Side-chain substitutions in a nanobody against a DUF1934 protein

The target was a DUF1934 domain-containing protein from Bacillaceae, possibly represented here by a single domain. Its binding site lay mostly on strands and adjoining loops, and combined hydrophobic side chains with several charged ones. All structures and binding effects below were computed, not measured.

Target sequence: MSAQIPVKVKVKTVINKEPFELTAFGRYSEKGDSTYLQYDEMMPEGTIHTTIKLKNGEVVILRKGAVDMRLHFITNKKTPGTFNTELGLMLTEADTKKVAIGEGQVEIHYDLDIQGSYAGTYHMNIQYEEVSE

Starting nanobody sequence: EVQLVESGGGLVQPGGSLRLSCAASGFPISNYFMAWFRQAPGKEREFVAESATDDFTKYGASVVGRFTMSRDDSKNTVYLQMNSLRAEDTAVYYCAAKHMVVSPFKFRYWGQGTLVTVSS

In silico complex, binder last:
Amino acid sequence: MSAQIPVKVKVKTVINKEPFELTAFGRYSEKGDSTYLQYDEMMPEGTIHTTIKLKNGEVVILRKGAVDMRLHFITNKKTPGTFNTELGLMLTEADTKKVAIGEGQVEIHYDLDIQGSYAGTYHMNIQYEEVSE
Amino acid sequence: EVQLVESGGGLVQPGGSLRLSCAASGFPISNYFMAWFRQAPGKEREFVAESATDDFTKYGASVVGRFTMSRDDSKNTVYLQMNSLRAEDTAVYYCAAKHMVVSPFKFRYWGQGTLVTVSS
């Protein structure tokens, strides 16, 4: 695993025309042919620890803390996932239309089903850049 | 435009029943936690019920066993069936929505509320 590099991460997601965005500071690292982005969301209501893994054109997003969530994105594939909340464990399915991994940027387009029902069309853009400590 | 519109409030006698509705527009409720809260005069807002799907619902301790929350995603509407009503249930009842995935911390959308009065 390479040394962890401090990064600024911006996540912009549009869900059925509704925009959401987040800016966080985290760490970038590499292990083998995998790239990892890790950052925390610290809110009065709780903290979420997020790991984004990039490998072979695929993306895995793992969130732990106030919610636990695992999504796996493979272009043109439907993939199972989990969403564990205070209300219980729910099963998800991501129908991924696009994964594009570029220099300092990841773009993911997918439809999400939760417990077999449509739960939105997601256009997610993750940008990261190295910062000085 | 996102809206939550509650209806069905009114005056009811103790021991009676009432059914509230909350119609959502501008987003599909299927990707939101939908919830009911209430606020009595002079009191802080109180959690009543929260639902992610038909099978994933939780209730506040003061209403468990008496109130039933349900949702109809095809009509983009949630309901609150209130049975065995008590004077202490008198409050303005609010519908709220919190995105399951991107913003699961805080209820982002709120209705204007519907008044329920339980009085003989």

Residues are numbered sequentially along each chain, not by an antibody scheme. Each trial altered the template, meaning the best design so far, and was compared with it. Substituted residues always belong to the binder.

Trial 1. Phe33Thr and Phe56Tyr changed two aromatic residues. Phe33, in CDR1, had packed against target Phe83, Thr85, Leu87 and Met90, and Phe56, in CDR2, against target residues 87–90 and Gln115. The variant was predicted to bind much worse and was dropped. Tyr56 kept most contacts and hydrogen-bonded to the target's Leu89 backbone, but Thr33 made no steady contact. Uncovering that largely hydrophobic patch was the likelier cost.

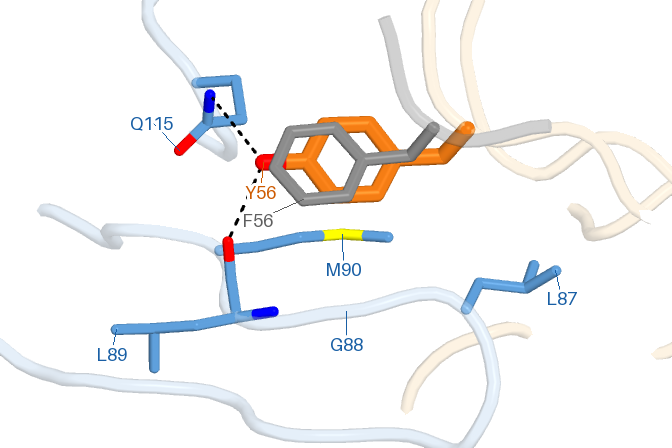
Phe56Tyr beside target residues 87–90 and Gln115, with the old side chain gray, the new one orange and target residues blue. Only one of the repeated predictions is pictured each time, with dashes for its possible hydrogen bonds; the text counts only contacts that most of the models share.

Trial 2. Ser30Arg replaced a CDR1 residue hydrogen-bonded to the target's Tyr118 backbone, and Phe56Asp replaced the ring beside target Met90. The predicted effect on binding was detrimental, and the template stood. Arg30 preserved the hydrogen bond, whereas Asp56 touched only target Leu87. A short carboxylate probably covered this surface poorly, although binder Lys58 gained a salt bridge to target Glu86.

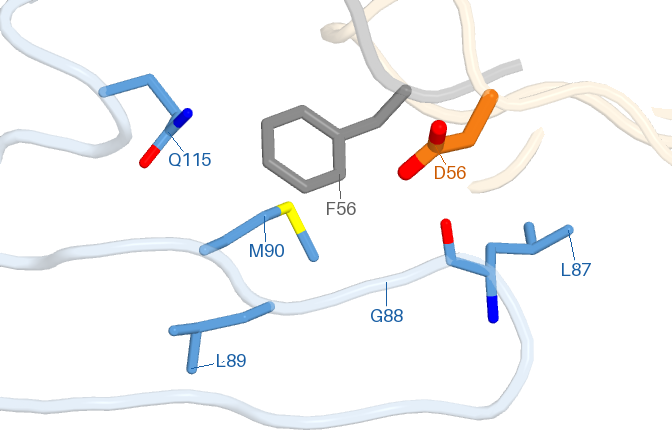
Phe56Asp with target residues 87–90 and Gln115.

Trial 3. Ser51Ile altered a CDR2 residue that grazed target Leu87, while Met100Phe altered a CDR3 residue resting on target Phe83 and Ile114. This binder was predicted to underperform the template by far and was discarded. No reliable pose emerged, so crowding by the larger side chains remained a conjecture.

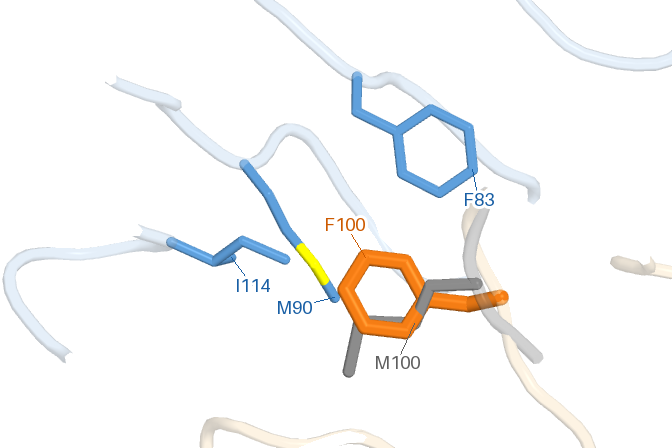
Met100Phe with target Phe83, Met90 and Ile114.

Trial 4. Val102Ile and Phe105Tyr enlarged two CDR3 residues. Val102 had contacted target Ile15 and Phe20, and Phe105 had covered target Met43, Glu45, Ile48 and Ala66. The computed verdict was essentially no change, and the template was kept. Ile102 additionally reached target Thr13, its backbone bonding to Arg63, while Tyr105 hydrogen-bonded to target Glu41. These gains may have merely offset the cost of displacing water from polar groups.

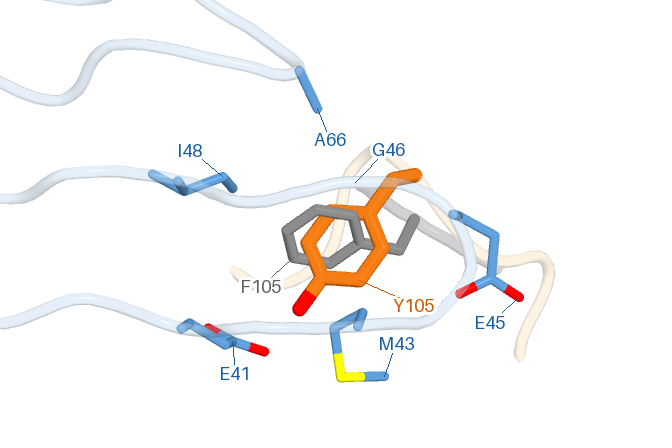
Phe105Tyr with target Glu41, Met43, Glu45, Ile48 and Ala66.

Trial 5. Ser30Thr was paired with Phe56Leu, changing the partners of the target's Tyr118 backbone and its 87–90 stretch. Following these substitutions, predicted binding was about unaltered, and neither was adopted. Thr30 lost the hydrogen bond and Leu56 retained only target Met90. Hydrophobic contact with that methionine may have sufficed, perhaps helped by the reappearance of the salt bridge from binder Lys58 to target Glu86.

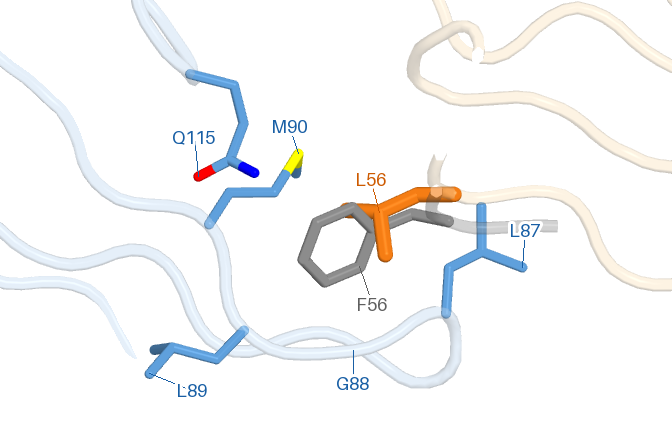
Phe56Leu with target residues 87–90 and Gln115.

Trial 6. Pro28Ser, Asn31Thr and Ser103Asn were combined. Pro28 and Ser103 had only brushed target Asn16 and Phe20, respectively, while Asn31 had packed against target Ala119 and hydrogen-bonded to its backbone. The variant was predicted to bind better and became the template. Ser28 remained peripheral, Thr31 lay against target Ile15 and Ala119, and Asn103 reached target Met43. The backbone of binder Val102 also bonded to target Arg63. Threonine's methyl group plausibly suited Ile15, but no single substitution could be credited.

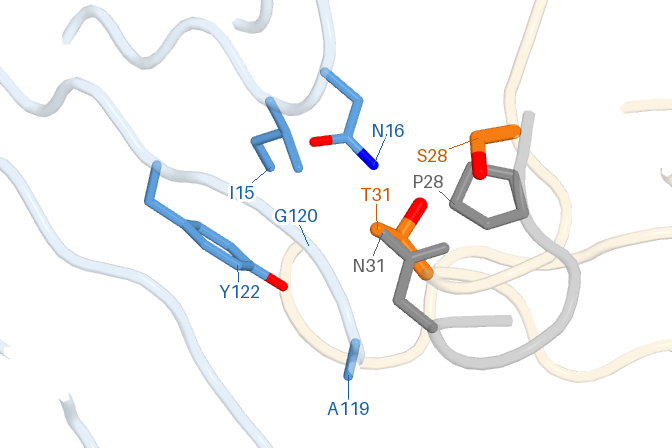
Asn31Thr and Pro28Ser with target Ile15, Asn16, Ala119, Gly120 and Tyr122.

Trial 7. Pro104Asp, Phe105Tyr and Arg108His all lay in CDR3. Pro104 had contacted target Val67, Phe105 the patch around target Met43 and Ile48, and Arg108 target Phe20 and, through a salt bridge, Glu18. The modelled effect was strongly detrimental, and all were rejected. Asp104 left Val67, Tyr105 touched only Met43 and Val67, and His108 lost the salt bridge. Since Tyr105 had been tolerated in trial 4, losing the loop-stiffening proline or the charge pair seemed more likely responsible.

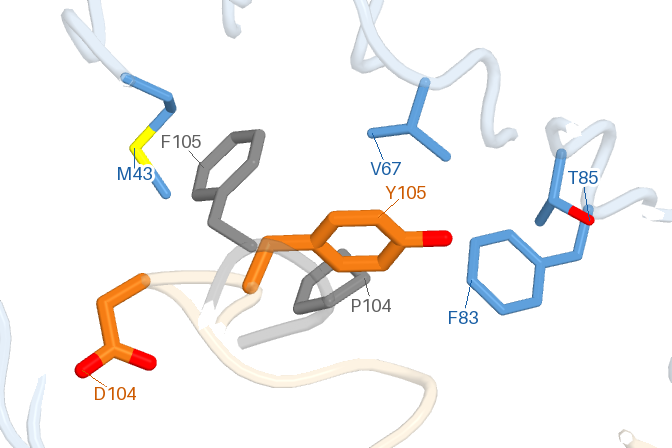
Phe105Tyr and Pro104Asp with target Met43, Val67, Phe83 and Thr85, the old binder superimposed on the new pose.

Trial 8. Ser30Asp, Met100Phe and Val102Tyr came next. Ser30 had lain loosely near target Tyr118, Met100 against target Phe83, and Val102 against target Phe20, with its backbone bonded to Arg63. This binder was predicted to fall far short of the template and was set aside. Asp30 packed against Tyr118, Phe100 added target Ile114 and Ala119, and Tyr102 reached target Glu21. However, binder Phe33 lost target Met90, suggesting that the extra bulk disturbed existing packing.

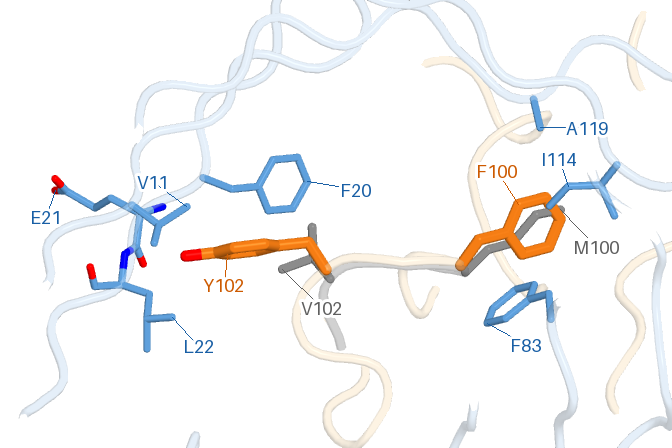
Val102Tyr and Met100Phe with target Phe20, Glu21, Phe83, Ile114 and Ala119.

Trial 9. Ser28Thr and Ser30Thr changed residues lightly touching target Asn16, and Phe56Glu changed the ring now resting on target Met90 and Gln115. The computed verdict was impairment, so the template remained. Both threonines stayed marginal, while Glu56 hydrogen-bonded to Gln115 but left Met90. As with aspartate, an acid appeared to be a poor replacement for hydrophobic contact.

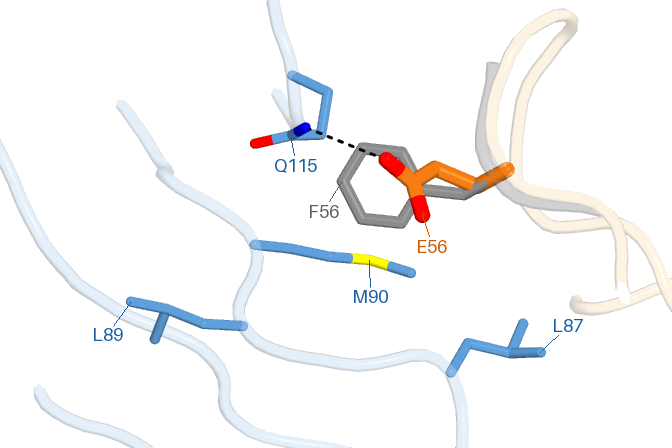
Phe56Glu with target Leu87, Leu89, Met90 and Gln115.

Trial 10. Tyr32Ser replaced a CDR1 ring that lay against and hydrogen-bonded to target Glu18. Phe105Met replaced the ring over target Met43, Glu45, Gly46, Ile48 and Ala66. Following these substitutions, predicted binding was enhanced, and both were carried forward. Ser32 had no steady contact, Met105 kept the same neighbors, and binder Val102 regained target Ile15. A flexible chain may have fitted the patch better, though the contacts did not clearly explain the gain.

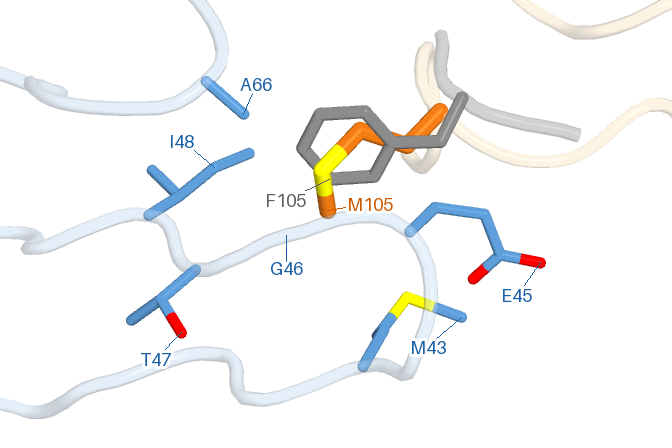
Phe105Met with target Met43, Glu45, Gly46, Ile48 and Ala66.

Trial 11. Phe56Trp enlarged the residue on target Leu89, Met90 and Gln115, while Arg108Asn changed one that no longer made steady contact. The variant was predicted to bind worse and was not kept. Trp56 extended to target Leu87 and Gly88, and Asn108 stayed unengaged. The contacts left the decline unexplained.

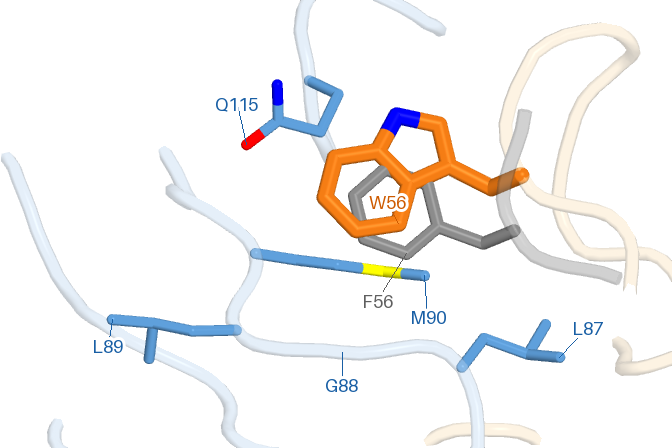
Phe56Trp with target residues 87–90 and Gln115.

Trial 12. Asp54Asn, Met105Leu and Tyr109Arg were introduced together. Asp54, in CDR2, had lacked steady contacts, Met105 had covered the target's Met43–Ile48 patch, and Tyr109, in CDR3, had hydrogen-bonded to target Glu18. The predicted effect was favorable, making this the new template. Asn54 remained free, Leu105 kept all its predecessor's contacts except Gly46, and Arg109 formed a salt bridge with Glu18. That pairing, and one fewer negative charge near an acidic site, may both have helped.

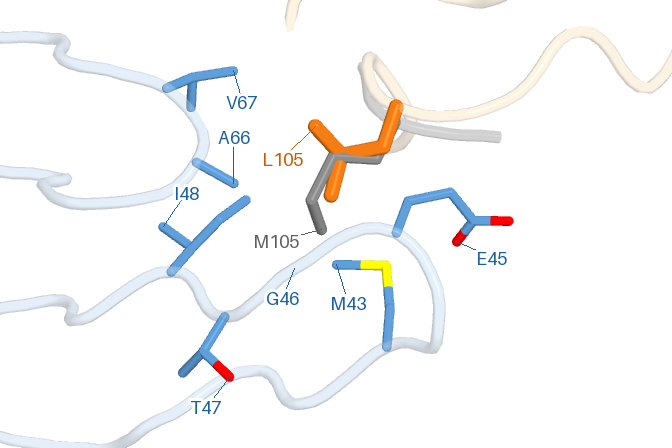
Met105Leu with target Met43, Glu45, Gly46, Ile48 and Ala66.

Trial 13. Gly26Ser, Thr31Arg and Met100Leu followed. Gly26, in CDR1, had grazed target Glu18, Thr31 had rested on target Ile15, and Met100 had lightly touched target Phe83, Ile114 and Ala119. This binder was predicted to underperform the template greatly and was dropped. Ser26 made no steady contact, Leu100 settled on Ile114, and Arg31 traded Ile15 for target Asn16, Ala119 and Gly120. A long, charged side chain may have been ill suited to the space beside Ile15.

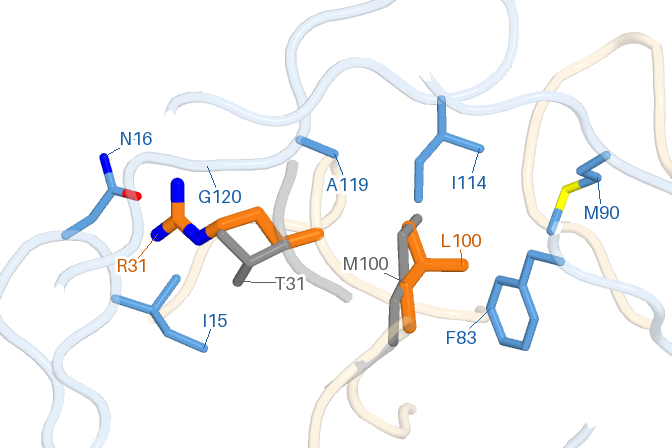
Thr31Arg and Met100Leu with target Ile15, Asn16, Ile114, Ala119 and Gly120.

Trial 14. Gly26Lys, Thr31Gln and Pro104Ala changed residues near target Glu18, Ile15 and Val67, respectively. The computed verdict was severe impairment, and the template stood. Lys26 formed no salt bridge, Gln31 left Ile15 to hydrogen-bond with target Asn16, and Ala104 scarcely reached Val67. Binder Lys98 also lost its salt bridge to target Glu86. Weaker hydrophobic packing and altered loop shapes were both plausible causes.

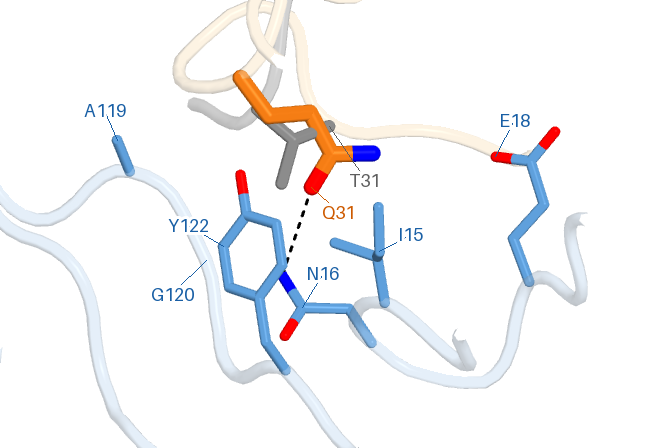
Thr31Gln with target Ile15, Asn16, Glu18 and Ala119.

Trial 15. Ser28Tyr, Glu50Tyr and Val101Asp were combined. Ser28 had brushed target Asn16, and Glu50, in CDR2, had touched target Leu87 and the like-charged Glu86. Val101, in CDR3, had packed against target Met69 and Tyr122, its backbone bonded to Arg63. Following these substitutions, predicted binding was sharply reduced, and none was retained. The pose was too uncertain to interpret, although burying aspartate among hydrophobic neighbors would be expected to be costly.

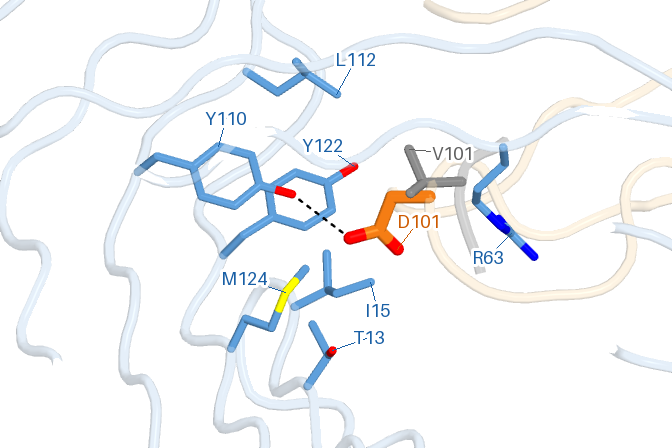
Val101Asp with target Ile15, Arg63, Leu112 and Tyr122.

Trial 16. His99Lys and Val102Phe altered CDR3. His99 had hydrogen-bonded to target Glu18 and lain against Phe20, while Val102 had contacted target Ile15 and Phe20. The variant was predicted to bind much worse and was rejected. Lys99 made a salt bridge with Glu18, and Phe102 touched target Thr13, Ile15 and Tyr122, but both abandoned Phe20. The new charge pair apparently could not compensate.

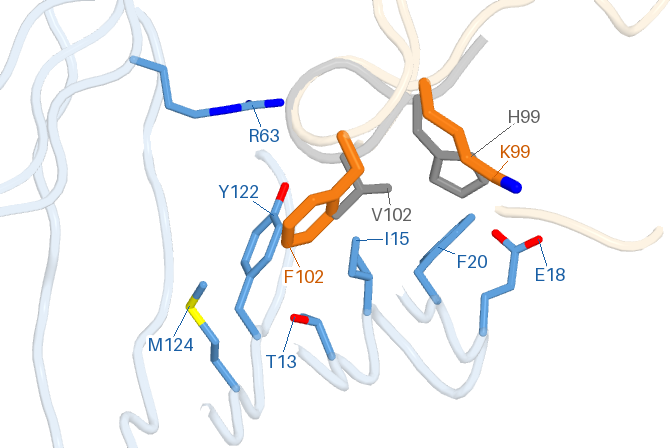
Val102Phe and His99Lys with target Thr13, Ile15, Glu18, Phe20 and Tyr122.

Trial 17. Phe33Ala and His99Ser shortened the residues covering the target's Phe83–Met90 patch and its Glu18 and Phe20, respectively. The modelled effect was strongly detrimental, and the template was unchanged. No dependable pose was found, possibly because two anchoring rings had been removed at once.

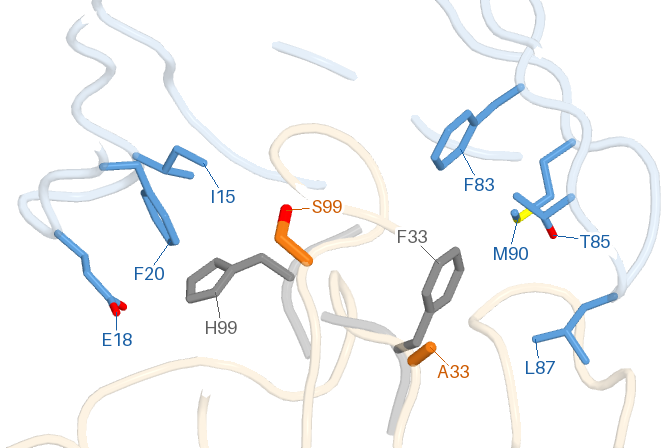
Phe33Ala and His99Ser with target Glu18, Phe20, Phe83, Thr85, Leu87 and Met90.

Trial 18. Phe33Pro replaced the same CDR1 ring, and Leu105Phe restored the original residue over target Met43, Glu45, Ile48 and Ala66. This binder was predicted to trail the template by far and was discarded. Its pose was also uncertain. Because earlier templates had accommodated Phe105, Phe33Pro was the more probable cause.

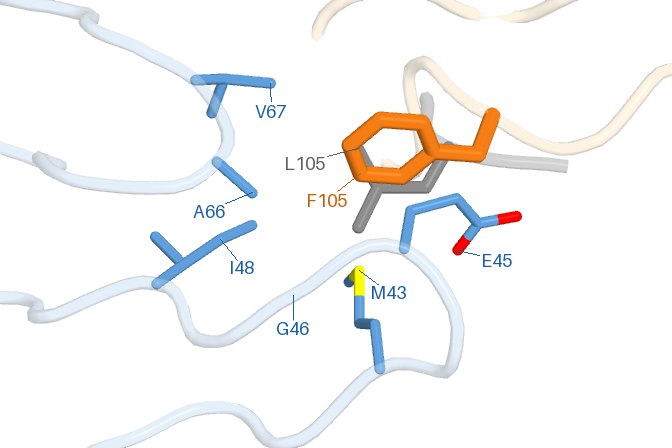
Leu105Phe with target Met43, Glu45, Ile48, Ala66 and Val67.

The best design came from trial 12 and carried Pro28Ser, Asn31Thr, Tyr32Ser, Asp54Asn, Ser103Asn, Phe105Leu and Tyr109Arg. It had a confidently modelled interface and was predicted to bind far better than the starting nanobody.

Final nanobody sequence: EVQLVESGGGLVQPGGSLRLSCAASGFSISTSFMAWFRQAPGKEREFVAESATNDFTKYGASVVGRFTMSRDDSKNTVYLQMNSLRAEDTAVYYCAAKHMVVNPLKFRRWGQGTLVTVSS

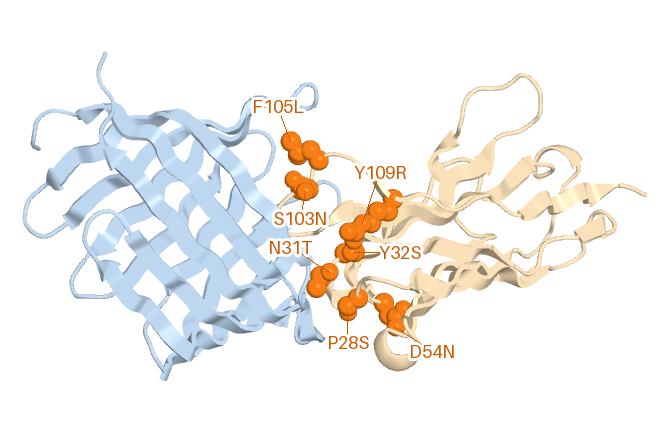
The final complex, with the target pale blue, the binder pale orange and side chains differing from the start shown as orange spheres.

Although no substitution was tested alone, the predictions favored a binder that covered the target's hydrophobic patches with side chains of fitting size. They favored Phe33 against target Phe83, Thr85, Leu87 and Met90, and phenylalanine or leucine at binder position 56 against Met90. In CDR3, they favored His99 and a compact, branched residue at 102 against target Phe20, Val101 against Met69 and Tyr122, Pro104 against Val67, and leucine or methionine at 105 against Met43 and Ile48. Binder Thr31 suited target Ile15, while Arg109 and Lys98 complemented target Glu18 and Glu86.

The predictions disfavored variants that removed Phe33, His99 or Pro104, replaced Met100, or placed acids at 56 or 101, aromatic rings at 102, or long polar side chains at 31. A new hydrogen bond or salt bridge generally did not rescue a variant that had given up hydrophobic packing.